# Minibinder design against a Pseudonocardia Asp23 family protein

The target is a Pseudonocardia protein of the Asp23 family, or possibly one domain of it.

Target sequence: MNDIDVTDMNDTDIPVPPESGSCADTTHQAAAAVAAAVRACPLVAGLHPGDRDHTRTDHPDRDPVLGVRLDAGTVVVGVVGYHPTRVEDLARAVRRAVRGLHPDADVTVCVEDMLPTGPEPQ

Starting design: GLHVRLTHHPGESLEQFAARVIAVLRDNRVKDEEDLRLFGVRIPDPNSPEGRRVAAYVNRRIREFLAAQ

Here is the predicted structure of the unmutated complex.
């Protein structure tokens, strides 16, 4: 008998930031481009940094890119979808958007919530 | 990888949350425990007595849903 996975939305285990200095500009620009491509997907209600704020790309002087983290060959994207969207279709759309910029990237899609379909997206 | 989570929101009753979880599982054609592995829930303080009660109720509703498939 398998129960659904339960995670604590209040977990505060925060990792050490991975980068600083001149690489921060290049990494932030890449993450911003990914975020823009993902936002353009009609199935995506918005980007989401996760409950521990781990899915993000920080920069010393610019606003963080929420919902995108670039980890050595892996792109992690946190999104919110709309039901009744199938999560496989959402994930496919997000991966396609990311692969348009990073064809060789391994893409992890974290769907952080599914909103009811409404008349006005956020 | 792909992971899907649904958050128990403030102001959402236990029945409302469970119903929303079931609606998402139905929309995604979840038929058995293998399909269910893709999904999880977020509950405030899940190790507290109230959190355990919420998780247990949601899991009971999910098992009833799967049995009806």
């Amino acid at each position: 008998m398998n129960d659904i996975d339960v995670t604590d939305m209040n977990d505060t285990d925060i990792p050490v930031p991975p980068e600083s200095g001149s690489c921060a500009d290049t990494t932030h620009q890449a993450a911003a481009a990914v975020a823009a491509a993902v936002r353009a997907c009609p199935l995506v209600a918005g980007l989401h940094p996760g409950d521990r704020d781990h899915t993000r790309t920080d920069h010393p002087d610019r606003d963080p890119v929420l919902g995108v983290r670039l980890d050595a060959g892996t792109v992690v994207v946190g999104v919110v979808g709309y039901h009744p969207t199938r999560v496989e279709d959402l994930a496919r759309a997000v991966r396609r958007a990311v692969r348009g910029l990073h064809p060789d990237a391994d893409v992890t899609v974290c769907v952080e919530d599914m909103l009811p379909t409404g008349p006005e997206p956020q | 990888g792909l992971h899907v989570r649904l958050t128990h929101h403030p102001g959402e009753s236990l029945e409302q949350f469970a119903a929303r979880v079931i609606a998402v599982l139905r929309d995604n054609r979840v038929k058995d425990e293998e399909d269910l592995r893709l999904f999880g829930v977020r509950i405030p303080d899940p190790n507290s007595p109230e959190g355990r009660r919420v998780a247990a109720y949601v899991n009971r509703r999910i098992r009833e849903f799967l049995a009806a498939q």

The 69-residue binder lays its first strand alongside the target's V109 to V111, pairing backbone to backbone. Its first helix lies against the target's H83 to V87 and reaches D113 and M114, while its later segments meet the target's N-terminal stretch and D51.

All structures and binding effects described here are computed, not measured. Each trial modifies the template, meaning the best design so far, and substitutions are always in the binder.

## Trial 1: L2Y

L2, on the first strand, packs against the target's A91 and V109. With L2Y, predicted affinity decreases. The variant has no reliable pose, so its contacts are unknown, but a large ring with a hydroxyl may fit this small hydrophobic patch poorly.

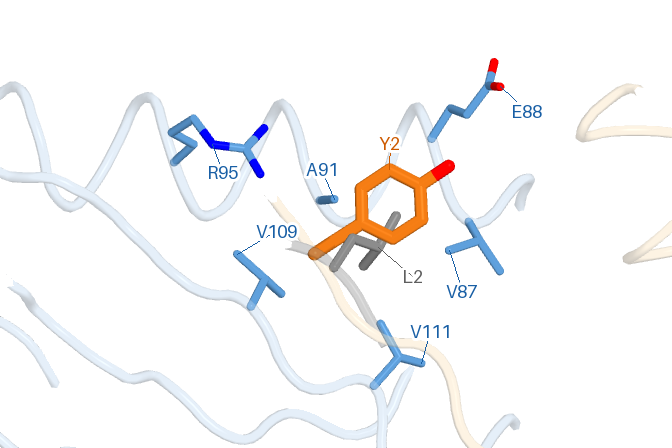
L2Y near target A91 and V109, with the old side chain gray, the new one orange and target residues blue. Only one of the repeated predictions is pictured each time, with dashes for its possible hydrogen bonds; some don't hold up in repeat predictions, and the text doesn't count them.

## Trial 2: R42N and I62W

R42, on the second strand, forms salt bridges with target D51 and E112, hydrogen-bonds to E112's backbone and touches M9. I62, on the third helix, rests on target I4. The double variant is predicted to be about equivalent to the template, which stays. N42 only grazes D51 and W62 has no lasting target contact, suggesting that the lost interactions contribute little.

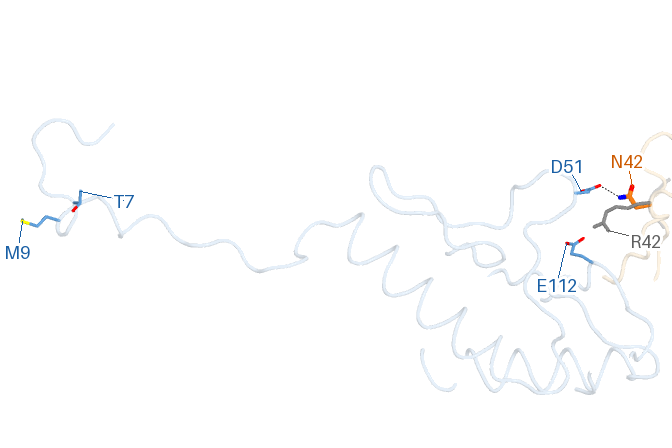
R42N with target M9, D51 and E112.

## Trial 3: G1S

The backbone of G1 hydrogen-bonds to target R95 and V109. With G1S, the binder is expected to bind about as avidly as the template, so glycine stays. Serine keeps both bonds and adds a backbone bond to target V107, which may matter little at a mobile chain end.

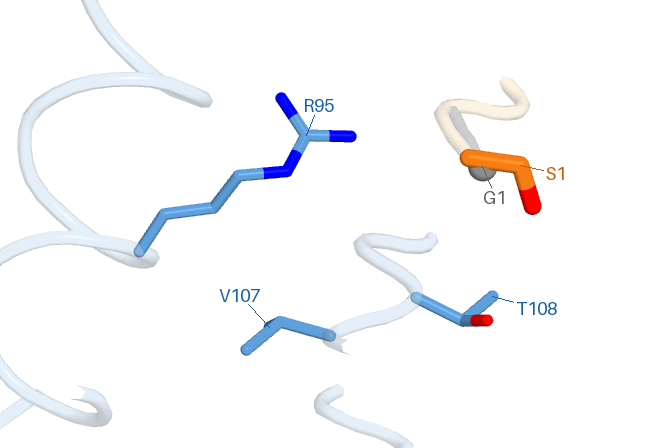
G1S with target R95, V107 and T108.

## Trial 4: R29G and V41F

Loop residue R29 lies against the like-charged target R86. V41, on the second strand, packs on target I4 and V6 and pairs with the backbone of D5 and T7. Predicted affinity stays about the same, and neither substitution is kept. Neither new residue holds a target contact, while binder R5 gains packing on target E112. The N-terminal contacts may be dispensable, though opposing effects could cancel.

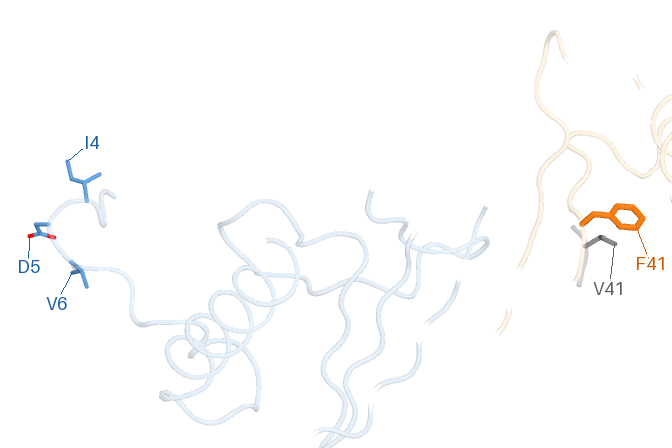
V41F with target I4, D5 and V6.

## Trial 5: R5P

R5 pairs its backbone with target V111. I read R5P as a large loss for predicted binding. No dependable pose emerges, probably because proline lacks the amide hydrogen used in strand pairing and distorts the backbone.

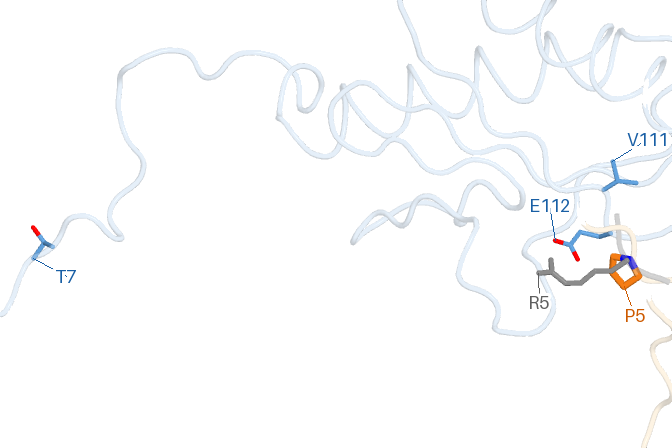
R5P with target V111 and E112.

## Trial 6: D27Q

D27, on the first helix, hydrogen-bonds to target H83 and packs on P84. Against the template, the computed outcome of D27Q is strongly positive for binding, and the variant becomes the new template. Glutamine packs on both residues and hydrogen-bonds to P84's backbone. Its extra length and amide donor probably let it reach a carbonyl that aspartate cannot satisfy.

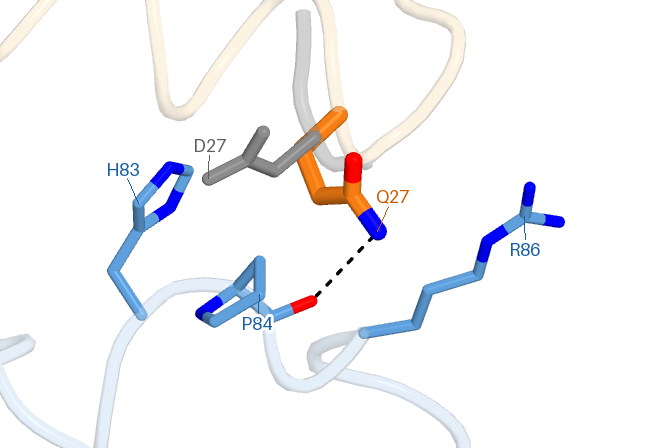
D27Q with target H83, P84 and R86.

## Trial 7: T7V and L14P

In the current template, T7 on the first strand hydrogen-bonds to the backbone of target E112, and its own backbone bonds to D113. L14, on the first helix, has no steady target contact. With this pair, affinity is predicted to increase, and both are carried forward.

V7 loses the E112 bond but keeps the D113 bond and adds packing there, while P14 stays clear of the target. Valine suits strands and proline can suit a helix's first turn, but neither can be credited alone.

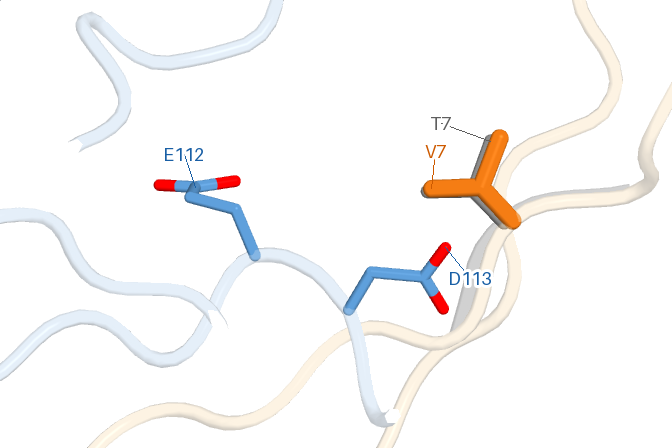
T7V with target E112 and D113.

## Trial 8: Q16A

Q16, on the first helix, makes no sustained target contact. The Q16A variant behaves computationally much like the template and is not adopted. Alanine is also out of contact. The pose shifts, for reasons the contacts do not explain.

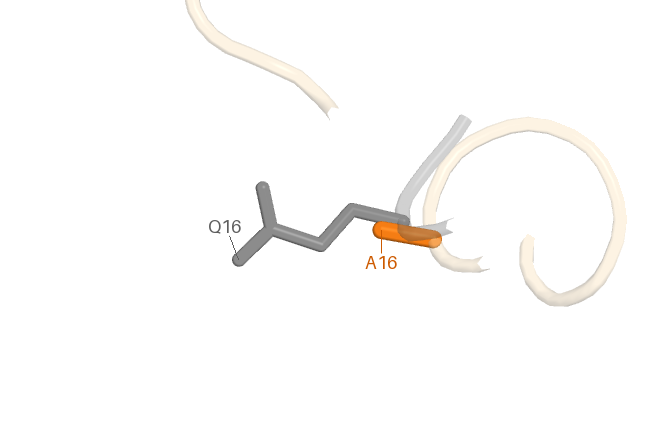
Q16A, with no target residue close enough to be drawn.

## Trial 9: V4I and N28L

V4 packs on target V87 and V111. N28, on the first helix, also packs on V87 and hydrogen-bonds to its backbone. The double variant is expected to bind far less avidly than the template.

Isoleucine keeps valine's partners, but L28 merely brushes target E88. Binder R20 loses its salt bridge to target D113, and V24 and Q27 leave target H83. New contacts, including binder Q27 to target V87's backbone, apparently fail to compensate. Losing asparagine's bond, crowding from isoleucine, or both could have displaced the helix.

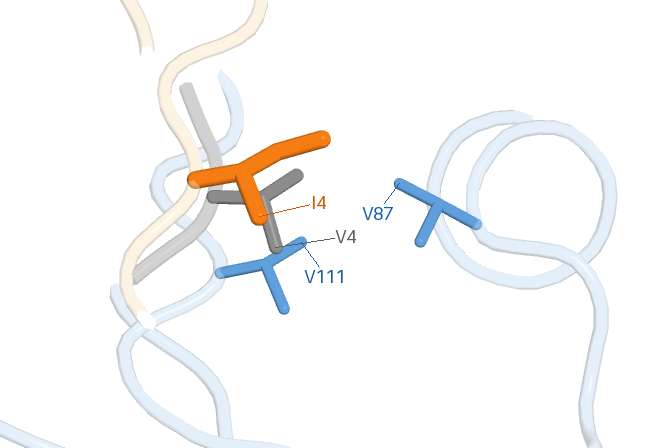
V4I with target V87 and V111.

## Trial 10: H3T

H3 pairs its backbone with target V109 and V111. Predicted affinity for H3T goes up, making it the new template. Threonine keeps the same bonds, while binder R5 loses a salt bridge to target E112 and R29 stops packing on target R86. The contacts do not explain the gain; threonine's preference for strands may steady the pairing.

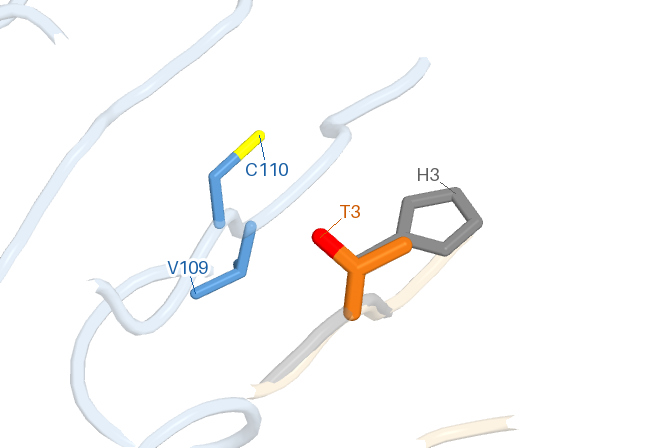
H3T with target V109 and C110.

## Trial 11: L2Q

L2 still sits on target A91 and V109. As I see the predictions, L2Q is a major loss for binding. The model finds no convincing pose. Taken with L2Y, this suggests that the patch prefers a moderately sized, wholly nonpolar side chain.

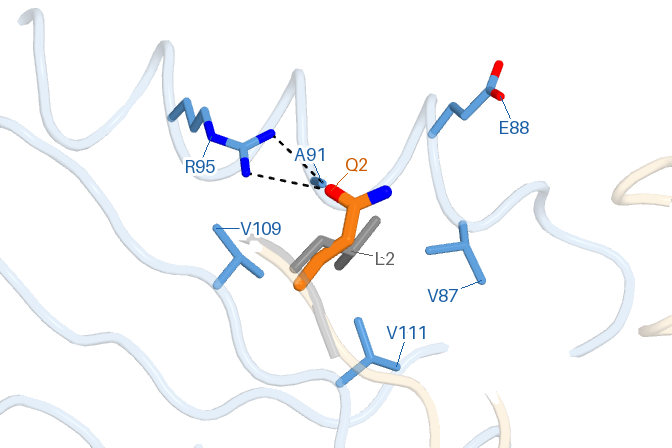
L2Q with target A91, V109 and their neighbors.

## Trial 12: V24D

V24, on the first helix, packs on target H83. Relative to the template, the computed result for V24D is negative for binding. Aspartate hydrogen-bonds to H83 and packs on it and P84. However, despite some new contacts elsewhere, including a salt bridge from binder R5 to target E112, binder R5, V7 and R20 all lose bonds to target D113. Accommodating a partly buried charge may pull the binder away from that residue.

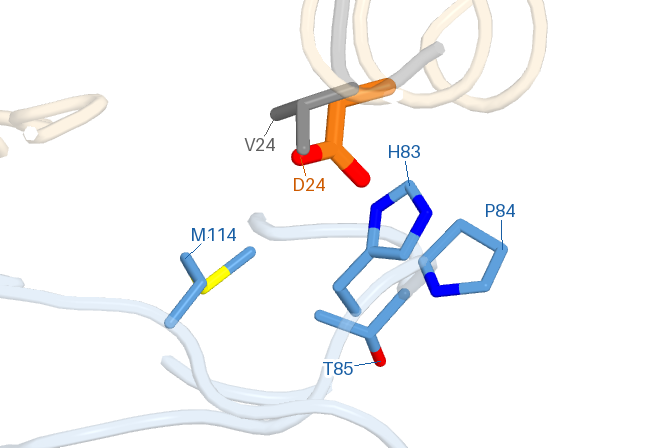
V24D with target H83, P84 and M114.

## Trial 13: R29L

R29 remains near the positive charge of target R86. With R29L, affinity is expected to stay put, and the template is retained. Leucine makes only glancing contact with R86. As with the glycine variant, removing the charge brings no clear benefit, perhaps because solvent screens the repulsion.

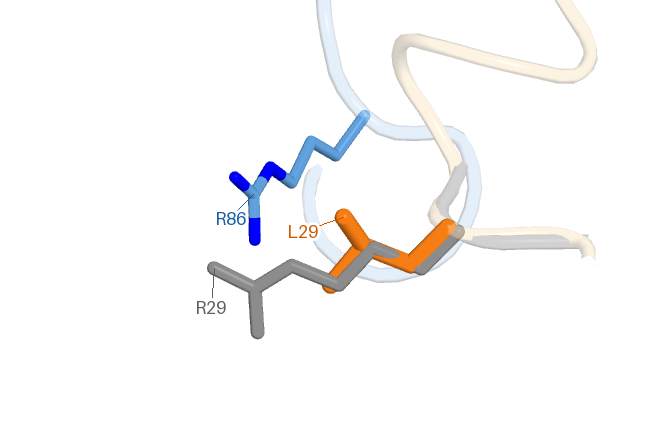
R29L with target R86.

## Trial 14: R5E

R5 now pairs with the backbone of target V111 and D113 and packs on E112. The R5E variant is modelled as a severely compromised binder. It has no trustworthy pose. Glutamate can still pair as a strand, so repulsion from target D51, E112 and D113 is a likely cause.

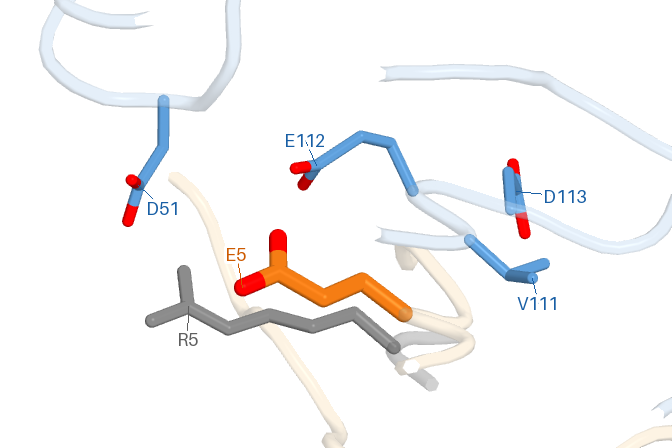
R5E laid onto the earlier design's pose, with target D51, V111, E112 and D113.

## Trial 15: R5D and R20N

R5 has the contacts just described. R20, on the first helix, forms a salt bridge with target D113 and hydrogen-bonds to M114's backbone. The pair is predicted to bind much less avidly than the template. No pose is credible. Aspartate probably repeats glutamate's charge conflict, and asparagine cannot form the salt bridge, but their effects cannot be separated.

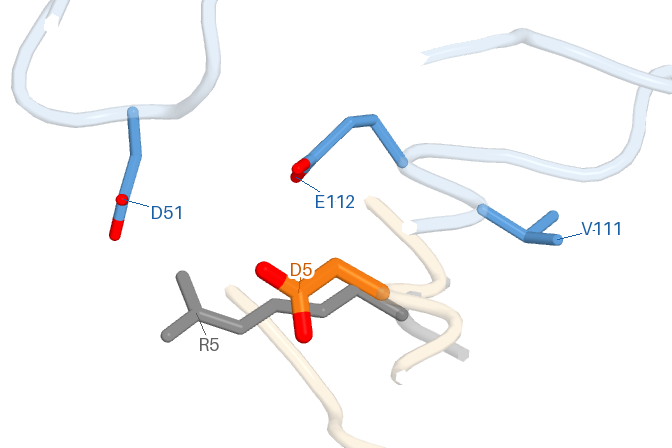
R5D laid onto the earlier design's pose, with target D51, V111 and E112.

## Trial 16: T3P and V7T

T3 pairs with target V109 and V111, and V7 packs on and bonds to target D113. Predicted affinity drops sharply, and no reliable pose remains. Proline probably breaks the strand pairing, since threonine at position 7 was compatible with earlier poses, although neither is tested alone here.

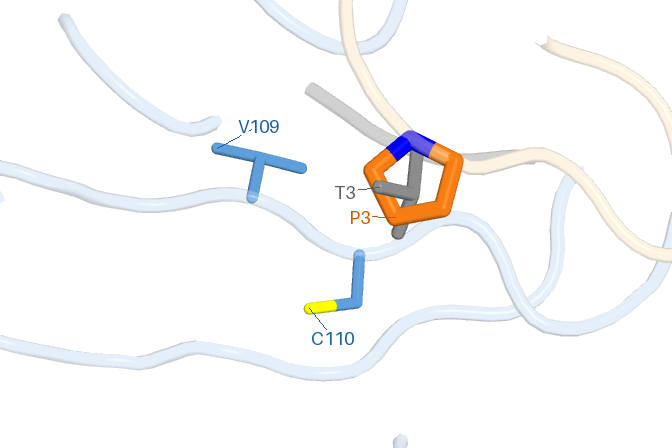
T3P with target V109 and C110.

## The final design

The best design is the trial 10 template, carrying H3T, T7V, L14P and D27Q. Its predicted binding is far better than the start's, and its modelled interface is confident.

Final sequence: GLTVRLVHHPGESPEQFAARVIAVLRQNRVKDEEDLRLFGVRIPDPNSPEGRRVAAYVNRRIREFLAAQ

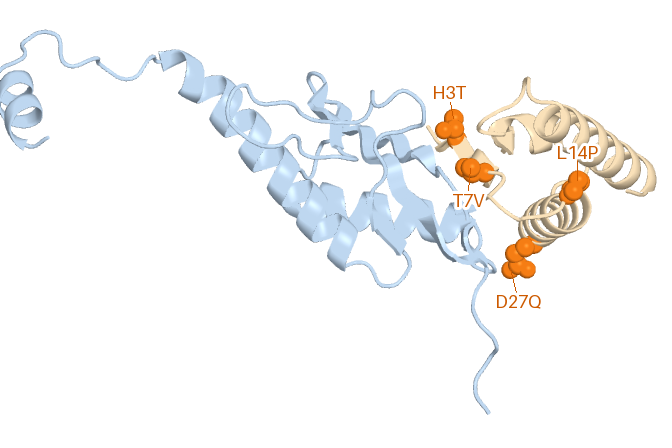
The final complex, with the target pale blue, the binder pale orange and side chains that differ from the start as orange spheres.

## What this target wants

The predictions favor an unbroken strand, binder positions 1 to 7, running along target V109 to D113. They favor leucine at 2, threonine over histidine at 3, and arginine at 5 beside the acidic patch. Valine at 4 covers target V87 and V111, and L6 rests on target M114. Valine at 7 is supported only together with proline at 14.

On the first helix, the favored arrangement has R20 reaching target D113, nonpolar V24 on target H83, and the amides of Q27 and N28 bonding to the backbone of target P84 and V87. Glutamine at 27 has the clearest support. Binder positions 16, 29, 41, 42 and 62 appear tolerant, and the final design does without the contacts to the target's N-terminal stretch.

The predictions argue against proline within the paired strand, tyrosine or glutamine at 2, acidic residues at 5 or 24, and combining V4I with N28L.